Changing a small binder one step at a time against a CopG family regulator

The target is a CopG family transcriptional regulator from Cyanophyceae, and the binder is a minibinder of 85 residues.

Target sequence: MNGVSSAGLGFMKKQLSTKTVSFRIDGQLAAKLNRQALDQRLSLHEYIRELFLDALSQQPLRDEVIELHSELRNISAEIDDLRHDLSVILQKFLMELADMDEDEARSWMISRLSSQGFQVADEDNALD

Starting binder sequence: MKKPKKKLKLIEEIAEEWEEVLKGYEKGLKKMEKIADKIPDGSKEDIKEFQKLRRKFAKNGNKVFKELLKKAEKKIEKELKKEKK

Predicted structure:
């Protein structure tokens, strides 16, 4: 980090109007950012500063990313819940229509439907 | 009683139809995950694409599964009425 930037006279002192921040980044990321800066005819430092200021002034973008990850977890949980509900319904169908008890129905579902892609999450061994 | 083979085949067909829809949902989820992994670069276009896919996913999936459940319930009820006594 370099807290001293200007060699000229500072009527506007660095602490009052600007400060320099330094940090290290991965070399592949640095190369990517440098290409992007060149595309915009900016120095690497100026490009990074613009990205940083945009991120601060557009907090909604960061919030949107957090919301997207939360939505992915919710969707995954909804799919798990649905798969469980469907397996309960299928087990009920087997017990009522094919006159199976609970253990028979569960075994049949694991042996027949797992091979066709349908899965029932459980703790015990599926086949024995 | 007799005829568990026809009922088992019906149940198997229902489960296959349901699993096919679930697999389609899982593919959509994986596509959204790939877009989300790219977003640390801050692309607004990727975020908008993700939100569009999410909205389609929520609308279509819920409706499709409700219709599949109703269809399966009707098939089972009809079979139960045939096999009563």
């Amino acid at each position: 980090m370099n807290g001293v930037s200007s060699a000229g006279l500072g009527f506007m002192k660095k602490q009052l109007s600007t400060k320099t921040v330094s940090f290290r980044i991965d070399g592949q990321l640095a190369a990517k950012l440098n290409r992007q800066a060149l595309d915009q005819r900016l120095s690497l430092h100026e490009y990074i500063r613009e990205l940083f200021l945009d991120a601060l002034s557009q907090q909604p973008l960061r919030d949107e990313v957090i919301e997207l990850h939360s939505e992915l977890r919710n969707i995954s949980a909804e799919i798990d819940d649905l798969r469980h509900d469907l397996s309960v319904i299928l087990q009920k169908f087997l017990m009522e229509l094919a006159d199976m008890d609970e253990d028979e129905a569960r075994s049949w579902m694991i042996s027949r439907l797992s091979s066709q892609g349908f899965q029932v999450a459980d703790e015990d061994n599926a086949l024995d | 009683m007799k005829k568990p083979k026809k009922k088992l085949k019906l149940i198997e067909e229902i489960a296959e139809e349901w699993e096919e829809v679930l697999k389609g949902y899982e593919k959509g989820l994986k596509k959204m995950e790939k877009i989300a992994d790219k977003i640390p670069d801050g692309s607004k276009e990727d975020i908008k694409e993700f939100q569009k896919l999410r909205r389609k996913f929520a609308k279509n999936g819920n409706k499709v599964f409700k219709e599949l459940l109703k269809k399966a319930e009707k098939k089972i009820e009809k079979e139960l009425k045939k096999e009563k006594k």

Every structure and every verdict on binding here was computed from a modelled interface, not measured in a laboratory.

The first template, meaning the best design so far, was the starting binder itself. The first variant carried Arg54→Trp, in the binder's second helix. Arg54 lay along the target's Glu71 and formed a salt bridge with it. The swap appeared to impair predicted binding to the target, so the template stayed as it was. The model did not settle on a trustworthy placement for Trp54, so its contacts can't be read. A likely reason is that tryptophan has no positive charge to offer Glu71.

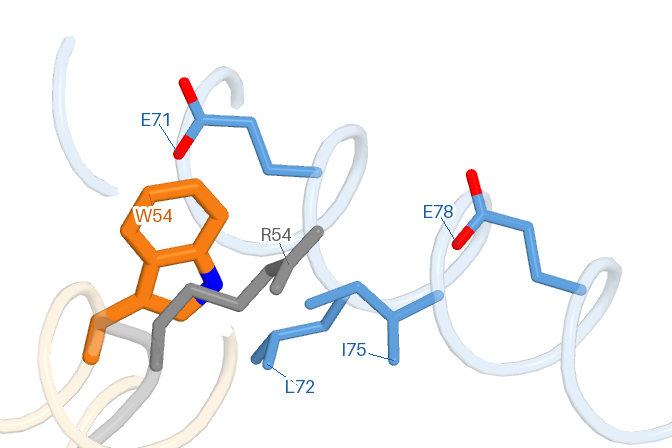
Arg54→Trp, with the old side chain in gray, the new one in orange and the target's Glu71, Leu72, Ile75 and Glu78 in blue. Throughout, dashed lines are the polar contacts of just the one model drawn; only those that persist from model to model count as bonds in the text.

The next variant was Ala36→Phe, near the end of the binder's first helix, where the small alanine rested on the target's His69. Seemingly, the variant's predicted affinity was about the same as the template's, and the swap was not kept. Phe36 reached the target's Val65, Leu68, His69 and Leu72, while the binder's Leu29 lost its contact with Ile75. The extra greasy contact may have been offset elsewhere.

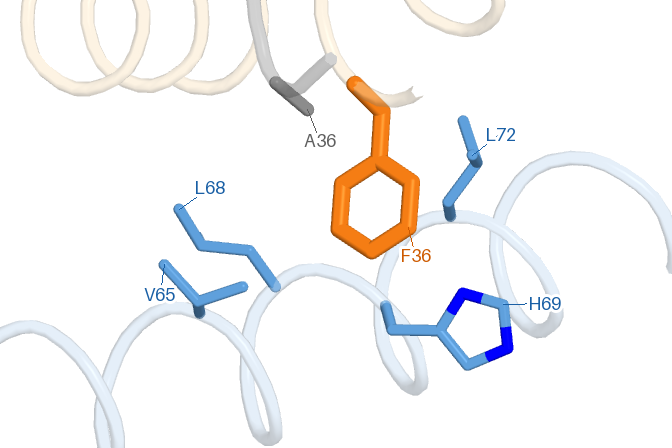
Ala36→Phe beside the target's Val65, Leu68, His69 and Leu72.

Leu80→Lys came next, near the end of the second helix, where Leu80 sat against the target's Leu97. The variant's predicted affinity increased, and Lys80 became part of the template. The lysine only grazed the target's Glu96 and Leu97, but its positive charge probably suited the nearby acidic Glu96.

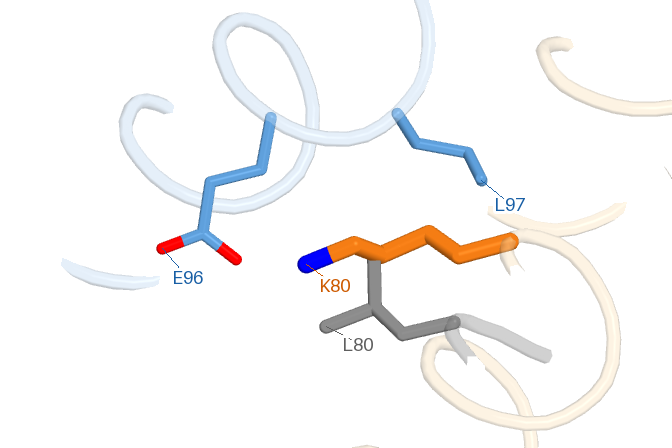
Leu80→Lys beside the target's Glu96 and Leu97.

Two swaps were then made together: Glu16→Lys in the first helix and Pro40→Asp in the loop between the helices. Glu16 made slight contact with the target's Gln116, and Pro40 with its Val65. The pair appeared to improve predicted binding, and both were carried forward. Lys16 and Asp40 touched the same residues just as lightly, so the contacts don't explain the gain, and neither swap can be credited alone.

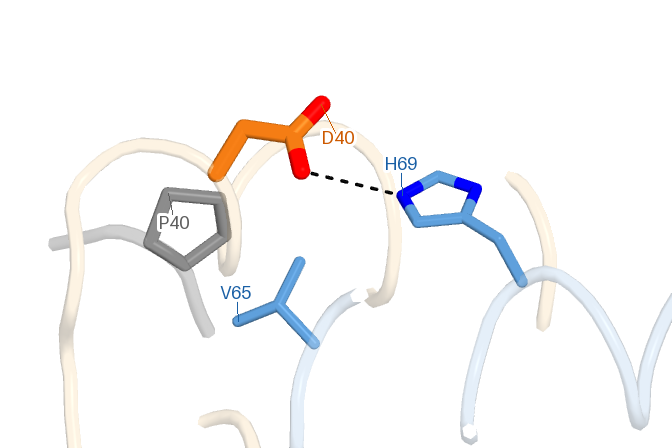
Pro40→Asp beside the target's Val65 and His69.

Leu10→Asp followed, in the first helix, where Leu10 just brushed the target's Leu97. Seemingly, the variant's affinity was far lower than the template's, by prediction, and the template was unchanged. Asp10 had no lasting contact with the target, and the binder's neighboring Ile11 lost its hold on Leu97. A charged side chain probably disturbed greasy surroundings, although Leu10's own small contact doesn't account for so large a drop.

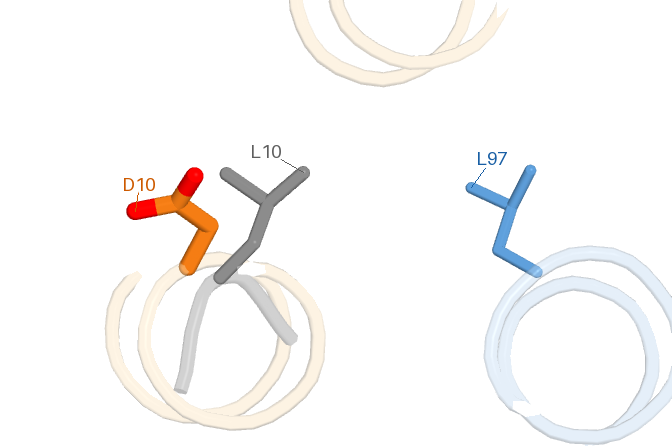
Leu10→Asp beside the target's Leu97.

The next variant joined Phe65→Val + Ile76→Val, both in the second helix. Phe65 lay against the target's Leu82 and Leu86, and Ile76 against its Phe93. Predicted affinity was maintained, roughly level with the template, and neither swap was kept. Val65 held on to Leu82 only, whereas Val76 touched both Phe93 and Leu97. All four side chains are greasy, which may be why so little changed.

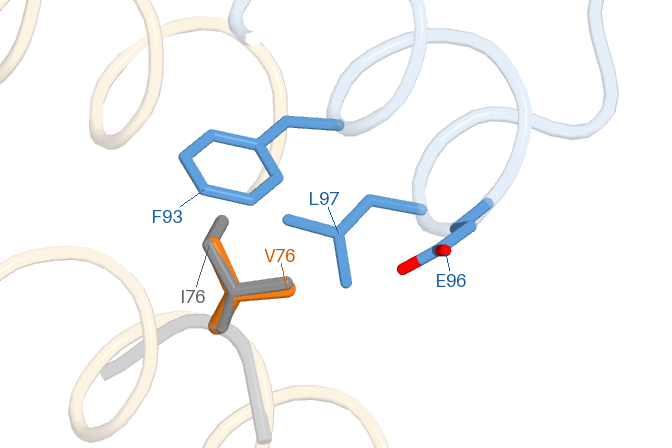
Ile76→Val beside the target's Phe93, Glu96 and Leu97.

Lys7→Arg + Leu8→Phe + Lys80→Ala were tried as a set. In the first helix, Lys7 rested on the target's Leu97 and Leu8 on its Trp108; in the second, Lys80 now formed a salt bridge with Glu96. The set appeared to impair predicted binding severely, and the template stood. No reliable placement emerged for the new side chains. Alanine can't form the charge pair with Glu96, but the three effects can't be separated.

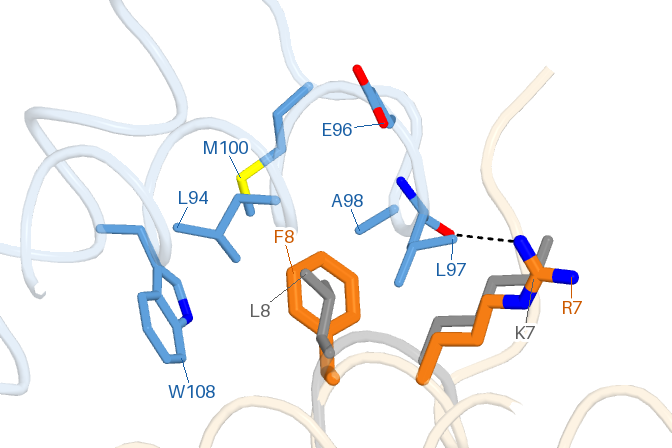
Lys7→Arg and Leu8→Phe beside the target's Leu94, Glu96, Leu97, Ala98, Met100 and Trp108.

Phe57→Tyr was a single swap in the second helix, where Phe57 nestled against the target's Ile75 and Ile79. Seemingly, this variant's predicted affinity was lower than the template's, and Phe57 remained. Tyr57 kept no steady contact with the target. The likely cause is tyrosine's added polar hydroxyl, a poor match for two isoleucines.

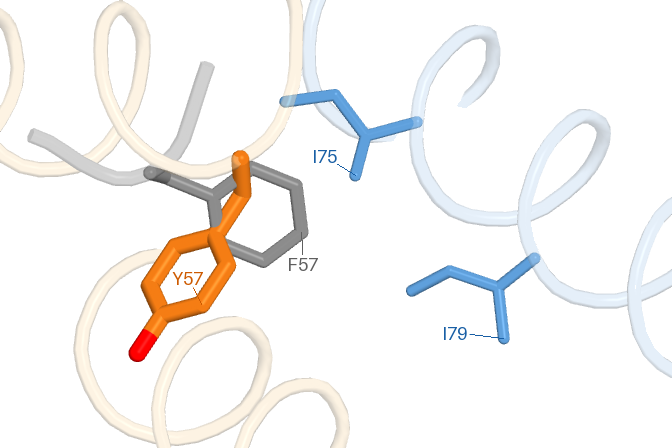
Phe57→Tyr beside the target's Ile75 and Ile79.

Lys80→Val tested position 80 alone, replacing the lysine that paired with the target's Glu96. The variant's predicted affinity decreased, and Lys80 stayed. Val80 found no stable partner on the target, and the binder's Ile11 let go of Leu97. As with the original leucine, an uncharged side chain here probably wasted the chance to pair with Glu96.

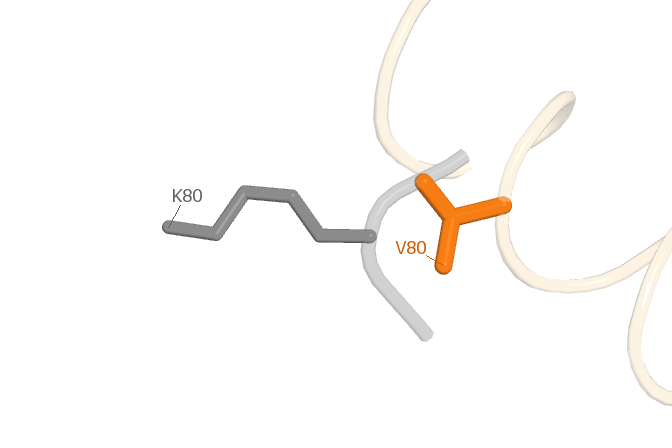
Lys80→Val, with the old binder laid onto the new pose; no target residue is close enough to be drawn.

Next came Lys7→Asp + Phe65→Leu + Ala72→Ile. Lys7, in the first helix, touched the target's Leu97; in the second, Phe65 touched Leu82 and Leu86, and Ala72 touched Phe93. Together they appeared to impair predicted binding heavily, and none was adopted. The model gave no dependable position for any of the three. Reversing the charge at position 7 may have hurt, but the set doesn't isolate it.

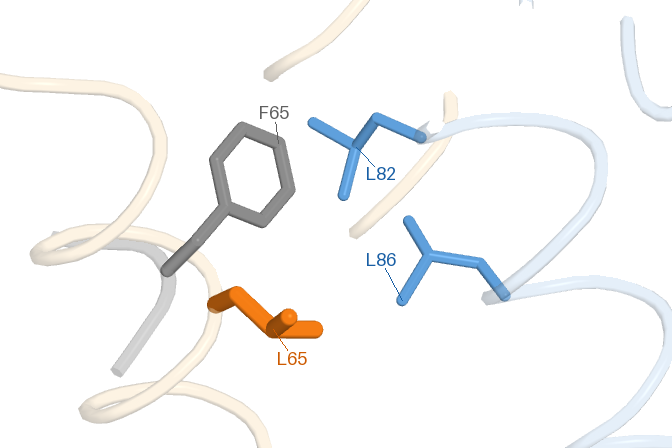
Phe65→Leu, with the variant laid onto the earlier design's pose, beside the target's Leu82 and Leu86.

Leu8→Ile + Glu26→Lys + Glu33→Asp all fell in the first helix. Leu8 sat on the target's Trp108, Glu26 formed a salt bridge with Arg83, and Glu33 lay against Leu72. Seemingly, the variant's affinity was much lower than the template's, as modelled, and nothing was carried over. Ile8 gained contacts with Ala98 and Met100, and Asp33 kept Leu72. Lys26, however, put a positive charge near Arg83, and that repulsion is a plausible though unisolated cause.

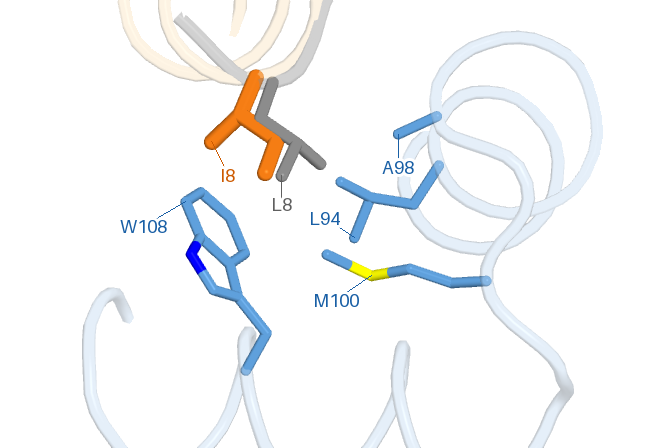
Leu8→Ile beside the target's Leu94, Ala98, Met100 and Trp108.

The following variant paired Glu12→Trp, in the first helix, with Ile39→Val, in the loop. Glu12 touched the target's Trp108 and formed a salt bridge with Arg112; Ile39 rested on Val65 and Leu68. Predicted affinity decreased, and the template held. Trp12 spread over Trp108, Arg112, Leu113 and Gln116, while Val39 kept only Val65. More contact did not make up for whatever was lost, possibly the charge pair with Arg112.

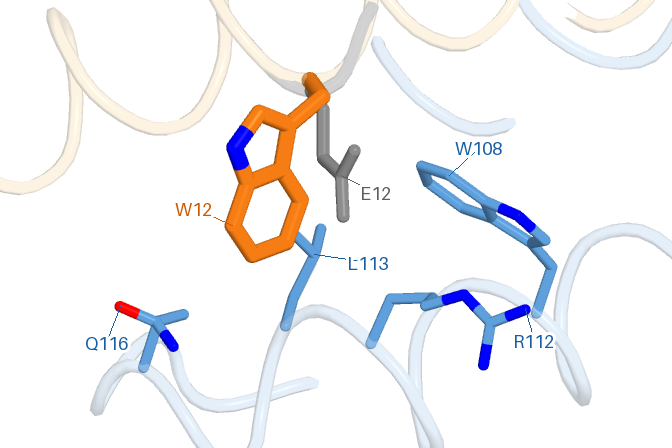
Glu12→Trp beside the target's Trp108, Arg112, Leu113 and Gln116.

Glu26→Asp + Met32→Val returned to the first helix. Glu26 paired with the target's Arg83, and Met32 lay on Ile75. The two swaps appeared to impair predicted binding strongly, and neither was retained. Their new positions could not be modelled with confidence. Aspartate keeps the negative charge but is shorter, and valine is smaller than methionine, so reduced reach is a possible reason.

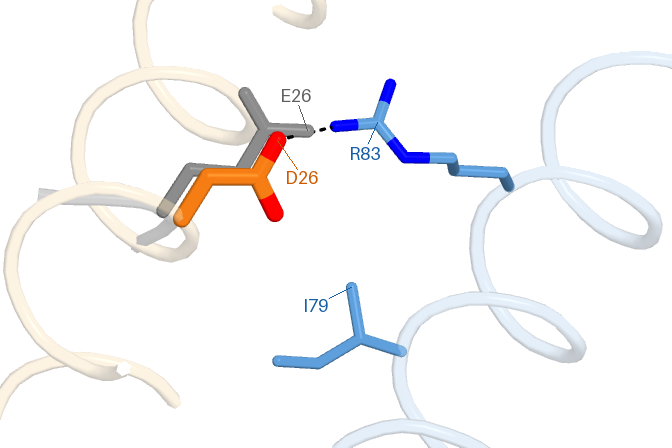
Glu26→Asp beside the target's Ile79 and Arg83.

Leu10→Trp + Asp40→Tyr combined a first-helix position with a loop position. Leu10 skimmed the target's Leu97, and Asp40 skimmed Val65. Seemingly, the variant's affinity was far below the template's, again by prediction, and both original residues stayed. The model left both new side chains without a firm placement. Two bulky rings may have been hard to fit, but which did the harm is unknown.

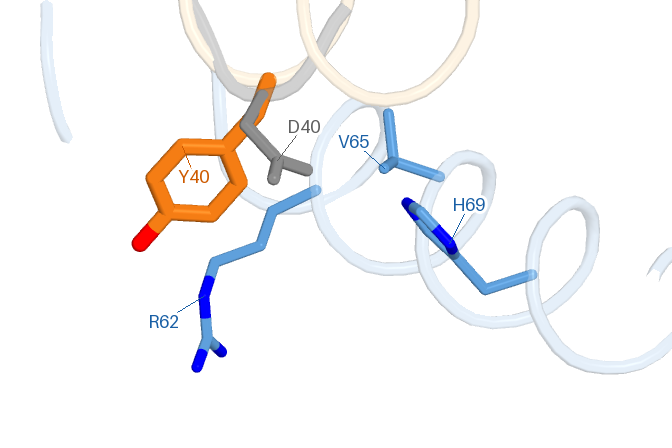
Asp40→Tyr beside the target's Arg62, Val65 and His69.

Glu19→Leu + Ile39→Val + Leu69→Met spanned the first helix, the loop and the second helix. Glu19 touched the target's Gln116, Ile39 its Val65 and Leu68, and Leu69 its Ile89. Predicted affinity decreased, and the set was dropped. Leu19 added Phe118 to its contacts, and the other two kept theirs, but the binder's Ala15 and Leu22 both lost Phe118. Which swap was responsible remains open.

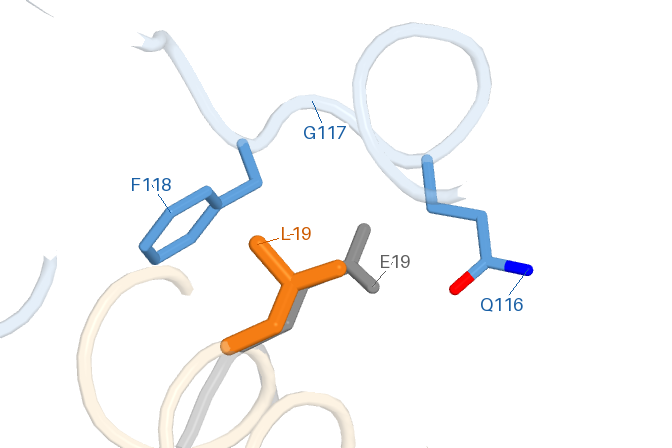
Glu19→Leu beside the target's Gln116, Gly117 and Phe118.

Leu10→Ser was another single swap at position 10, where leucine had its faint contact with the target's Leu97. It appeared to impair predicted binding greatly, and Leu10 stayed. Ser10 had no lasting hold on the target, and the binder's Ile11, Ala15 and Trp18 lost contacts with Leu97, Phe118 and Phe93 respectively. A small polar side chain was probably a poor substitute for a greasy one.

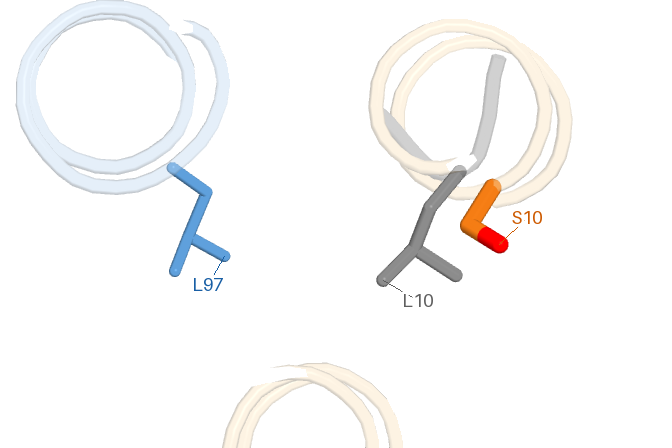
Leu10→Ser beside the target's Leu97.

Leu69→Asp changed the second helix, where Leu69 rested against the target's Ile89. Seemingly, the variant's predicted affinity was far lower than the template's, and the leucine was kept. Asp69 only grazed Ile89. A new hydrogen bond from Ala36's backbone to the target's His69 did not rescue the design. A negative charge facing a greasy isoleucine is the likely problem.

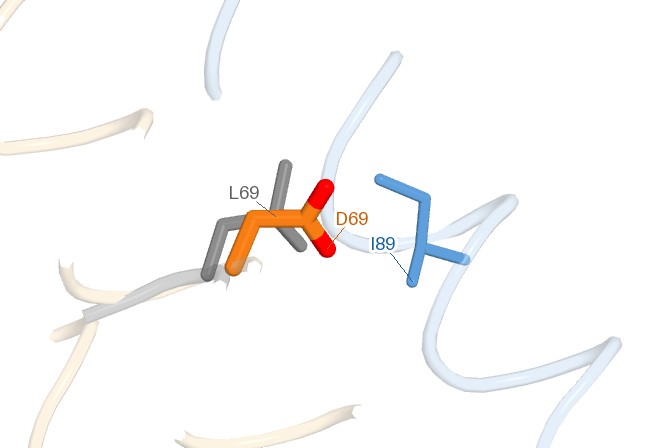
Leu69→Asp beside the target's Ile89.

Pro4→Ala + Leu10→Gly + Phe50→Tyr came together. Pro4, early in the first helix, had no steady contact with the target; Leu10 brushed Leu97; and Phe50, in the second helix, lay on Leu68 and Leu72. Predicted affinity decreased sharply, and the template was unchanged. Tyr50 kept both its partners, while Gly10 had none. Losing the greasy side chain at position 10 fits the earlier single swaps, though this set can't prove it.

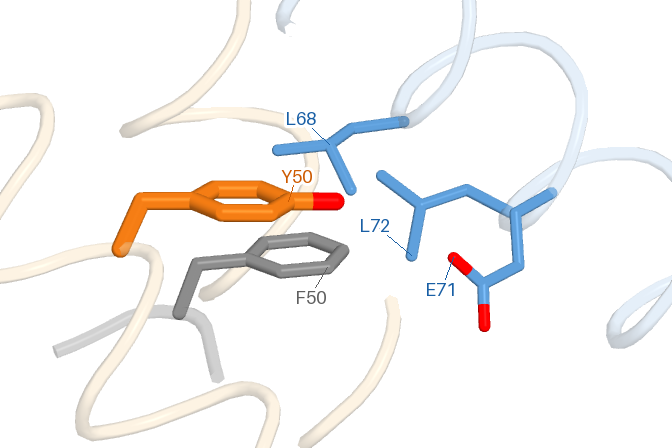
Phe50→Tyr beside the target's Leu68, Glu71 and Leu72.

The last variant combined Pro4→Leu + Trp18→Phe, in the first helix, with Phe65→Leu, in the second. Pro4 still had no steady contact; Trp18 covered the target's Leu86, Ile89, Leu90, Phe93 and Phe118; Phe65 touched Leu82 and Leu86. The set appeared to improve predicted binding, and all three swaps entered the template. Leu4 now met Ala98, Phe18 kept all its partners but Phe93, and Leu65 kept Leu82. The new greasy contact at Ala98 may have helped, but the swaps were never separated.

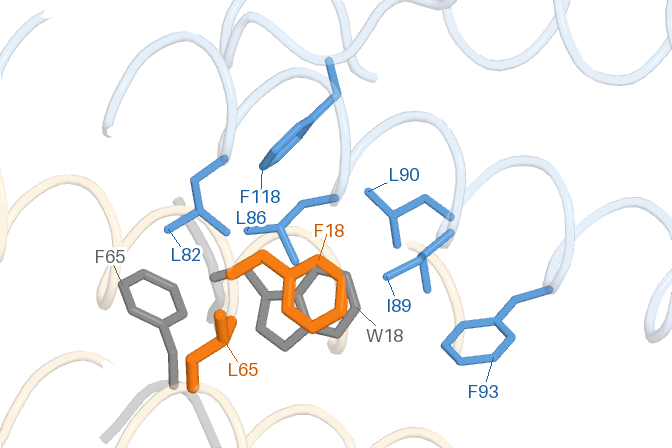
Trp18→Phe and Phe65→Leu beside the target's Leu82, Leu86, Ile89, Leu90, Phe93 and Phe118.

That final template was the best design overall, predicted to bind far better than the starting binder. It carries Pro4→Leu, Glu16→Lys, Trp18→Phe, Pro40→Asp, Phe65→Leu and Leu80→Lys.

Final binder sequence: MKKLKKKLKLIEEIAKEFEEVLKGYEKGLKKMEKIADKIDDGSKEDIKEFQKLRRKFAKNGNKVLKELLKKAEKKIEKEKKKEKK

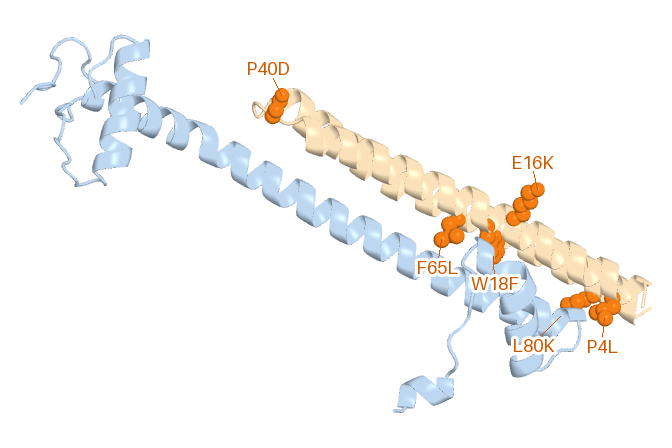
The whole final complex, with the target in pale blue, the binder in pale orange and the side chains that differ from the start as orange spheres.

What the predictions favor is a greasy core framed by well-placed charges. In the first helix, Ile11, Ala15, Phe18 and Leu22 cover a greasy patch on the target that includes Leu86, Leu90, Phe93, Leu97 and Phe118. In the second, Phe57 suits Ile75 and is best left without a hydroxyl, while Leu69 should stay greasy against Ile89. Position 65 seems more tolerant, since leucine and valine each appeared in sets that did not lose ground.

Leu10 deserves special care. It hardly touches the target, yet aspartate and serine were each predicted to be very harmful there, and the sets with tryptophan or glycine fared just as badly.

Among the charges, a lysine at position 80 is best supported, facing the target's Glu96: leucine and valine were both predicted to be worse. Arg54 opposite Glu71 also seems worth keeping. Glu26 opposite Arg83 and Glu12 opposite Arg112 look useful, but they were changed only alongside other residues, so that advice is tentative.

The things to avoid are polar or charged groups against the greasy patch, and the loss of a charge that already has a partner. Added bulk is no sure gain either: Phe36 touched more of the target without any predicted benefit.